# Shaping a minibinder against an AraC effector-binding domain

The target is an AraC effector-binding domain-containing protein from Lactobacillaceae.

Target sequence: MSFEIVTLSKQLIAGLTTVLPTPESFDDISAMSKVKSEYLKKYKQEASKLAKFAQDENVYGINFNDANQNYLVGVKVNDVPTGYASFSTPAGIFAKFTTKAADRNQIDQFIGAAYGELGQSDEYGIGGNYNLEVVNNFVNDADTFTLFLPAVKK

Starting binder: MRPLTPEEEREAFQAARRKLQAAILDPGRRPAEGLTREEARAVLRFLRAAAEDKRKMSNLYRLLGGAPGFLERLLEELERRYGEEER

Predicted starting complex, target first:
């Protein structure tokens, strides 16, 4: 697996958020994938309401940690519509990983592999406690899944 | 000190995970600060196993997130304090 370093501007994502279950072990993250998969089905029922505020056709996922492990799914916006949660990604450098769209378990395994690749890099390190998932053409059978991990130069 | 049962180890690890996530959010806090002995031993054991297993290491990076160098500093601290006891 390989990644490229890209610079992204500040982005504002608005949508729906949920708390992910604590995995039973580091070897098994399937409970998180199941909750994400179920939540994405719920999101699809709401997606048309958010689409009119969206700056593009992508669906954005934010995995972010505080006292909880959180998942937000939504669209890129200029302003957060009333009633929706939001997450703002800072401007900076990111490690970009791309794969074919797949089921949620395969995507979450890909995310794990990406963390391993960046975390073991001699040149870059993991630079934040969140990541950004981007799915193009979500409504029309997405072709790619892209992950951006915040990065720092070592 | 006796080996933890699998259930005790899981419980210690989950308690440690919350403390580690708080440590990532607080740059003045040492990575292992506030861990009980049982929690630190469970984390060290898992970190050592992850050194031999790329998938475990990848999941560890994912679940704890990443202040730069956090896992490296955590491992160094735990090896210094508990490394001989856990061999």
């Amino acid at each position: 697996m390989s990644f490229e370093i890209v610079t992204l501007s500040k982005q504002l994502i608005a949508g729906l958020t949920t708390v992910l279950p604590t995995p039973e072990s580091f070897d098994d993250i399937s409970a998180m994938s199941k909750v994400k998969s179920e939540y994405l089905k719920k999101y699809k029922q709401e997606a048309s309401k958010l689409a009119k505020f969206a700056q593009d056709e992508n669906v954005y996922g934010i995995n972010f940690n505080d006292a909880n492990q959180n998942y937000l799914v939504g669209v890129k916006v200029n302003d957060v519509p009333t009633g929706y949660a939001s997450f703002s990604t800072p401007a900076g450098i990111f490690a970009k990983f791309t794969t074919k769209a797949a089921d949620r378990n395969q995507i979450d395994q890909f995310i794990g592999a990406a963390y391993g690749e960046l975390g073991q890099s001699d040149e870059y390190g993991i630079g934040g406690n969140y990541n950004l998932e981007v799915v193009n053409n979500f409504v029309n059978d997405a072709d790619t899944f892209t992950l951006f991990l915040p990065a720092v130069k070592k | 000190m006796r080996p933890l049962t699998p259930e005790e180890e899981r419980e210690a690890f989950q308690a440690a995970r919350r403390k580690l996530q708080a440590a990532i959010l607080d740059p003045g806090r040492r990575p292992a600060e506030g861990l009980t002995r049982e929690e630190a031993r469970a984390v060290l054991r898992f970190l050592r196993a992850a050194a031999e297993d790329k998938r475990k290491m990848s999941n560890l990076y994912r679940l704890l997130g990443g202040a730069p160098g956090f896992l490296e500093r955590l491992l160094e601290e735990l090896e210094r304090r508990y490394g001989e006891e856990e061999r």

Every structure and outcome here is computed, not measured in an assay.

## Helix 3 and helix 1

Step 1 makes two edits to the starting binder, L60V and R62W. L60 rests on target F26, while R62 forms a salt bridge with target D108, touches I111 and Y115, and sits near the like-charged K36. The predicted gain is large, and this design becomes the reference, the running best on which further edits are made. V60 stays on target F26, and W62 spreads across target I29, M32, D108, I111, G112 and Y115. An indole probably suits this mostly nonpolar patch better than a charge, though neither edit is tested alone.

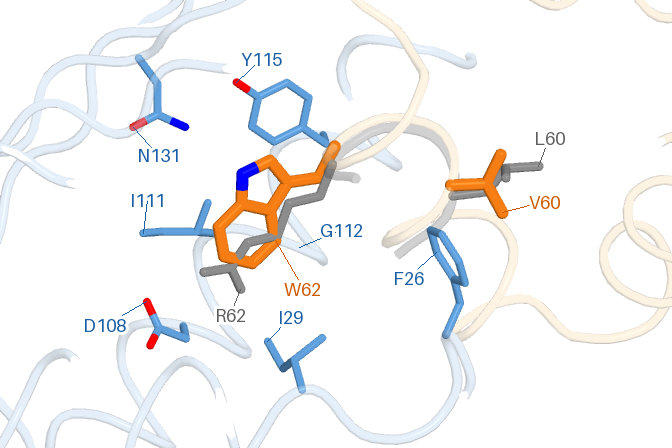
R62W and L60V, with old side chains gray, new ones orange, and target residues including F26, I29 and Y115 blue. Throughout, dashed lines are the polar contacts of just the one model drawn; the text goes by what most predictions agree on, which may be fewer bonds.

Step 2 tries R18V in helix 1, where the arginine has no lasting target contact. The variant is predicted to bind worse. V18 only grazes target A67, and the backbone hydrogen bond between binder W62 and target N65 disappears. Valine's β-branching may sit poorly in the helix.

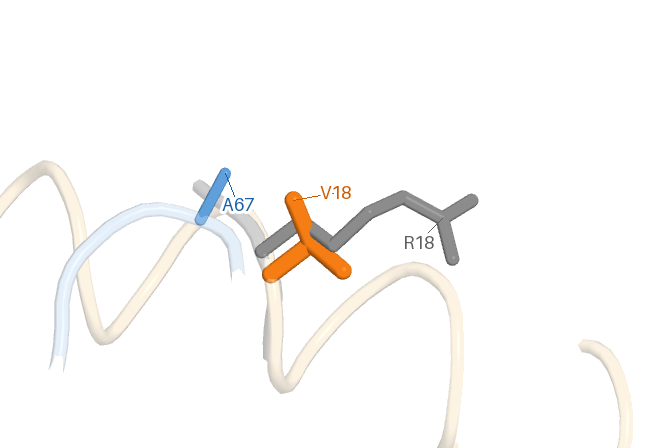
R18V beside target A67.

In step 3, S58A replaces a helix 3 serine that brushes target G112, Y115 and G116. Predicted binding is essentially unchanged, so serine stays. Alanine makes the same light contacts, suggesting that the hydroxyl adds little.

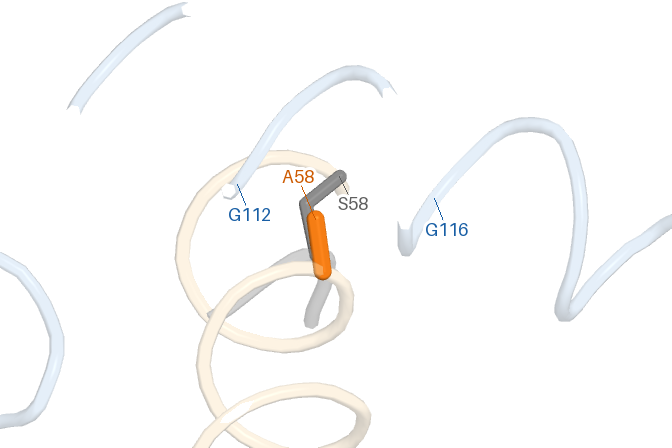
S58A beside target G112 and G116.

## The target's F26 loop and Y115 patch

Step 4 introduces F46Q in helix 2, whose phenylalanine lies against target F26. The result is a predicted gain, and Q46 joins the reference. Glutamine keeps that contact, while binder R10 and F13 now reach target E24, and F13 also meets target S25. Removing the ring may let this loop settle against helix 1.

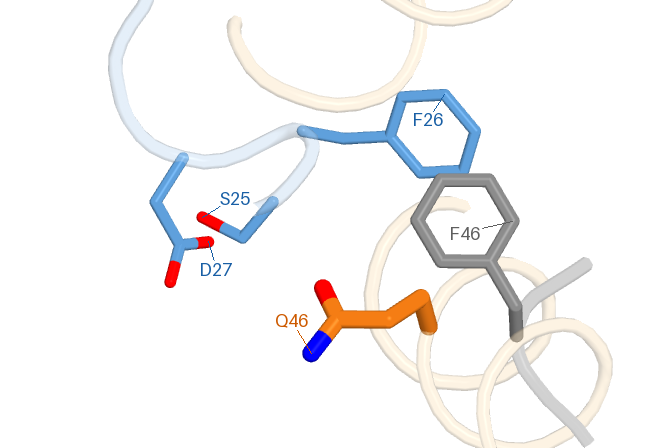
F46Q with target S25, F26 and D27.

Step 5, K56H, changes a helix 3 lysine that forms a salt bridge with target D27. It brings a predicted loss. Histidine still touches D27, but without the bridge. These contacts alone do not establish whether charge or fit is responsible.

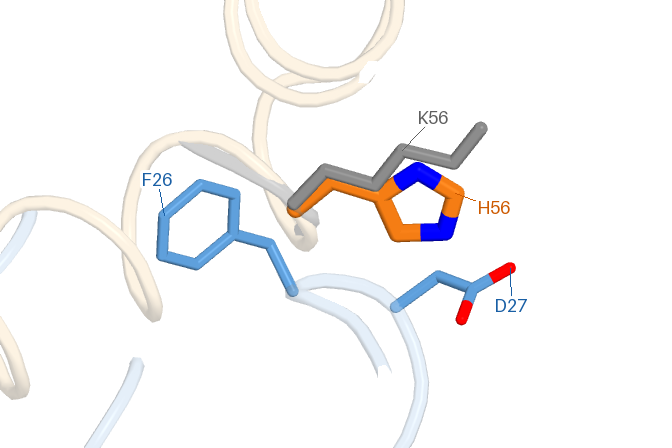
K56H with target F26 and D27.

Step 6 pairs W62V with G65F. W62 covers the patch around target I29 and Y115, and G65, in the loop after helix 3, skims target I126. This variant is predicted to bind far worse. V62 holds only target I29, while F65 reaches target N63, N65, Y115, N129 and Y130. Lost packing at 62, strain from replacing a loop glycine, or both could be the cause.

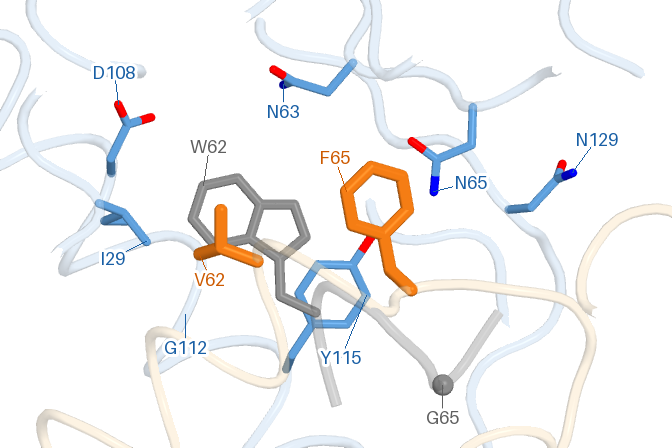
W62V and G65F with target I29, N65, Y115 and N129.

Step 7 uses K56E to reverse the charge of the lysine paired with target D27. Predicted binding holds level, and the reference keeps K56. Glutamate remains against D27 despite their like charges. The bridge therefore seems dispensable, and histidine's predicted loss more likely reflects its shape.

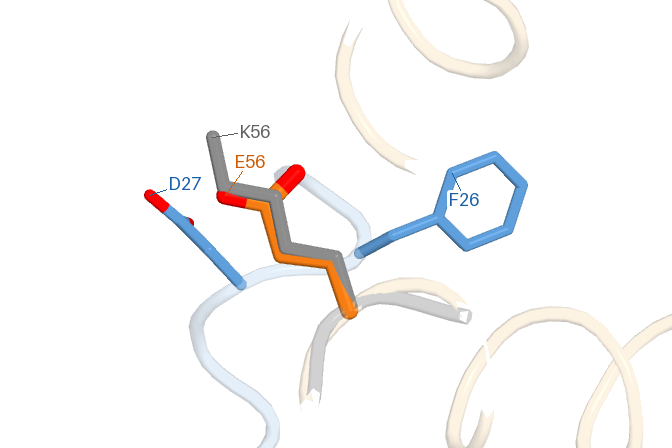
K56E with target F26 and D27.

In step 8, N59A shortens a helix 3 asparagine that touches target F26 and I29 and hydrogen-bonds to the F26 backbone. A large predicted loss follows. Alanine scarcely reaches target F26 and D27, and binder R55 and K56 lose a hydrogen bond and a salt bridge, respectively, to D27. A methyl group seems too small to support the target loop.

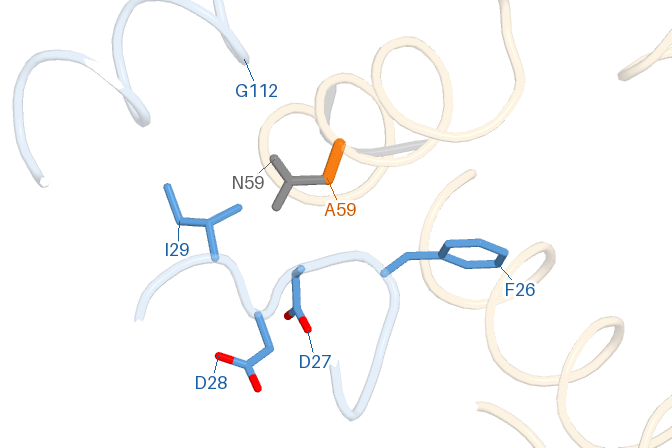
N59A with target F26, D27 and I29.

## The loop after helix 3

Step 9 makes G66K, at a glycine lying lightly along target I126 through N129. The design is predicted to bind much worse. Lysine contacts only target N129. Glycine probably permits a close approach or a backbone turn that lysine cannot match.

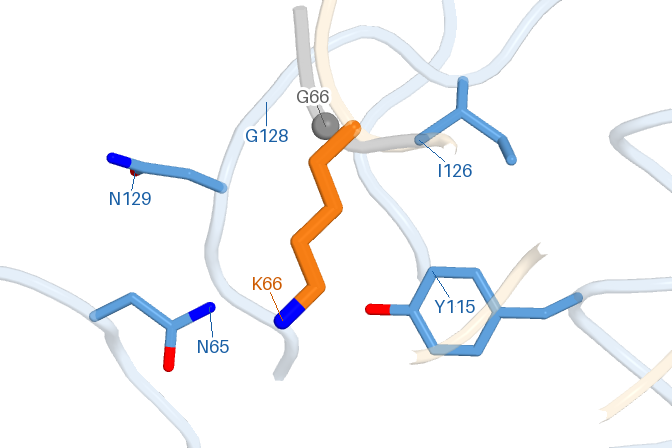
G66K with target I126, G128 and N129.

## Helix 1 at the target's T22

Step 10 tests R17L, where arginine leans on target T22 and hydrogen-bonds to target Q69. The edit gives a large predicted gain and enters the reference. Leucine covers target T22 and P23, binder Q21 takes over the bond to Q69, and binder A22 meets target A67. Binder Q46 also hydrogen-bonds to the target F26 backbone. A compact nonpolar side chain likely fits the threonine and proline surface better, helping the helix seat.

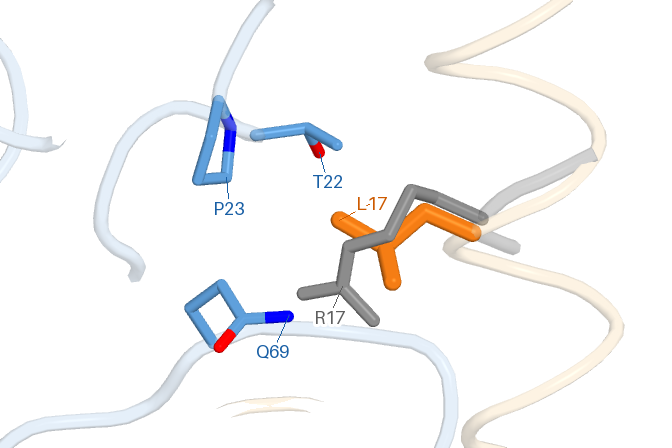
R17L with target T22, P23 and Q69.

## Helix 3 at the target's D27 and I29

Step 11 combines K56I and W62M. K56 now touches target F26 and D27, and W62 fills its broad patch. There is no clear predicted change, and neither edit is kept. I56 preserves both contacts, while M62 retains target I29 and Y115. Methionine may be long enough to span the patch where valine is not, though the partner edits blur the comparison.

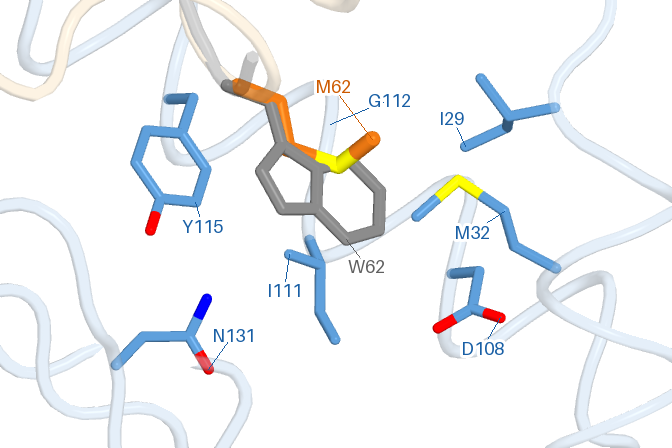
W62M with target I29, M32 and Y115.

Step 12 applies R55N and N59L. R55 holds target D27 by a salt bridge and a bond to its backbone, and N59 bonds to the target F26 backbone. The pair is predicted to bind about as well as the reference, which stands. N55 hardly reaches the target, but L59 still lies on target F26 and I29. Set beside N59A, this suggests that filling the space at 59 matters more than the hydrogen bond.

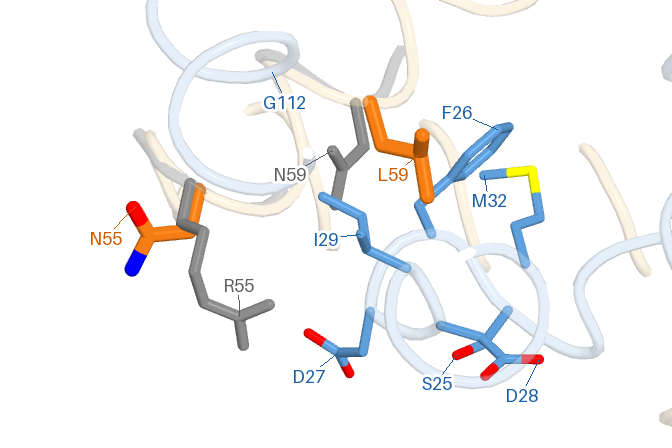
N59L and R55N with target F26, D27 and I29.

## Helix 1 at the target's D66 and A67

Step 13 brings R18L and A22F. R18 skims target T22 and A67, and A22 sits against A67. Predicted binding barely moves, and the edits are set aside. Both new residues keep their predecessors' partners, so the added nonpolar surface apparently finds little more to cover.

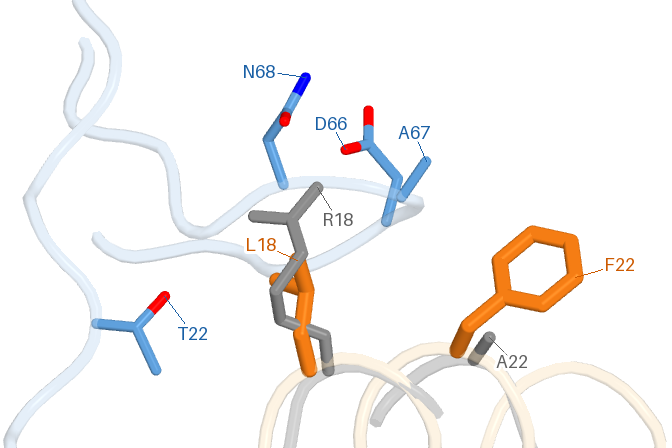
R18L and A22F with target T22, D66 and A67.

In step 14, L25A trims a leucine touching target D66, and G28E replaces a loop glycine with no stable target contact. Neither a gain nor a loss is predicted, leaving the reference as it is. Neither new residue engages the target steadily, which suggests that the D66 contact is peripheral.

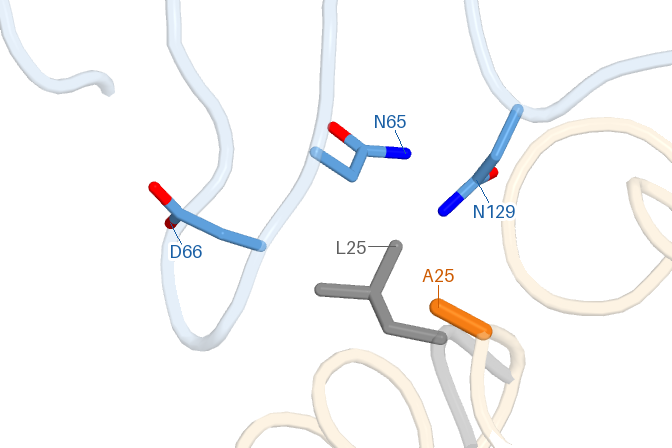
L25A with target N65, D66 and N129.

Step 15 couples R18M, at the arginine grazing target T22 and A67, with R55K, at the one bound to target D27. The outcome is a predicted tie, and both arginines remain. M18 adds a faint touch on target N68. K55 only brushes target D27, but binder K56 regains its salt bridge there and may compensate.

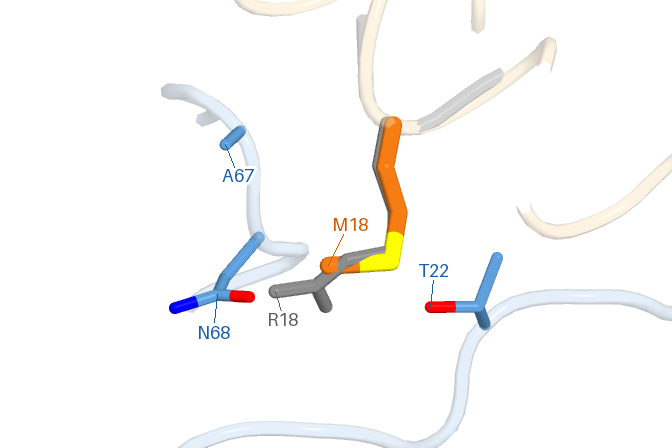
R18M with target T22, A67 and N68.

## Helix 3 at the target's G112

Step 16, S58L, enlarges the serine now resting on target G112. The variant is predicted to bind worse. Leucine reaches target G112 and A113, while binder W62 loses contact with G112. Since alanine is tolerated here, crowding between the helices is a plausible cause.

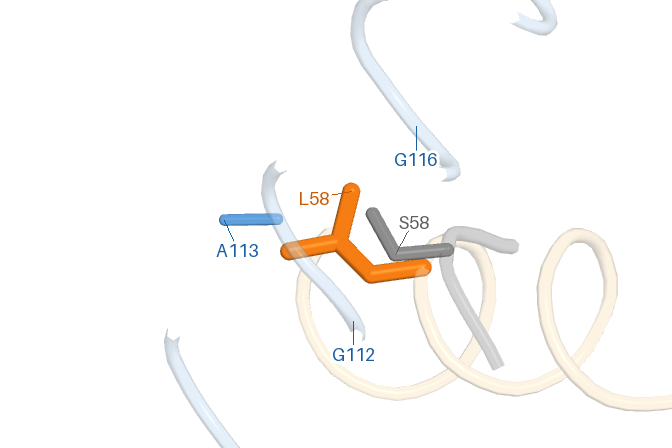
S58L with target G112, A113 and G116.

## The whole interface

The best design is the reference from step 10, carrying R17L, F46Q, L60V and R62W. It is predicted to bind far better than the start, with a confidently modelled interface.

Final binder: MRPLTPEEEREAFQAALRKLQAAILDPGRRPAEGLTREEARAVLRQLRAAAEDKRKMSNVYWLLGGAPGFLERLLEELERRYGEEER

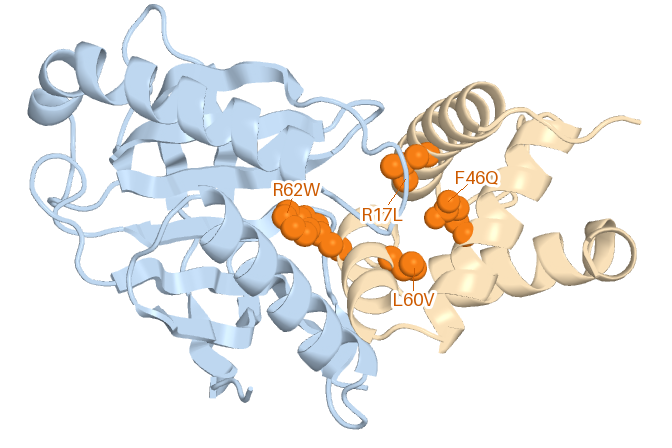
The final complex, with the target pale blue, the binder pale orange, and side chains that differ from the start as orange spheres.

The predictions favor a binder that surrounds target F26, here with F13, V43, Q46, L47, N59, V60, L63 and L64. Glutamine does better than phenylalanine at binder position 46, and 59 appears to need the bulk of asparagine or leucine. They also favor leucine at 17, against target T22 and P23, and a long nonpolar residue at 62 spanning target I29 and Y115, although the evidence for 62 comes from paired edits.

Binder position 58 is best kept small and 66 left as glycine. Salt bridges to target D27 appear optional, and the paired edits at binder 22, 25 and 28 make little predicted difference. The predictions argue against valine at 18, histidine at 56, leucine at 58, alanine at 59, lysine at 66, and W62V combined with G65F.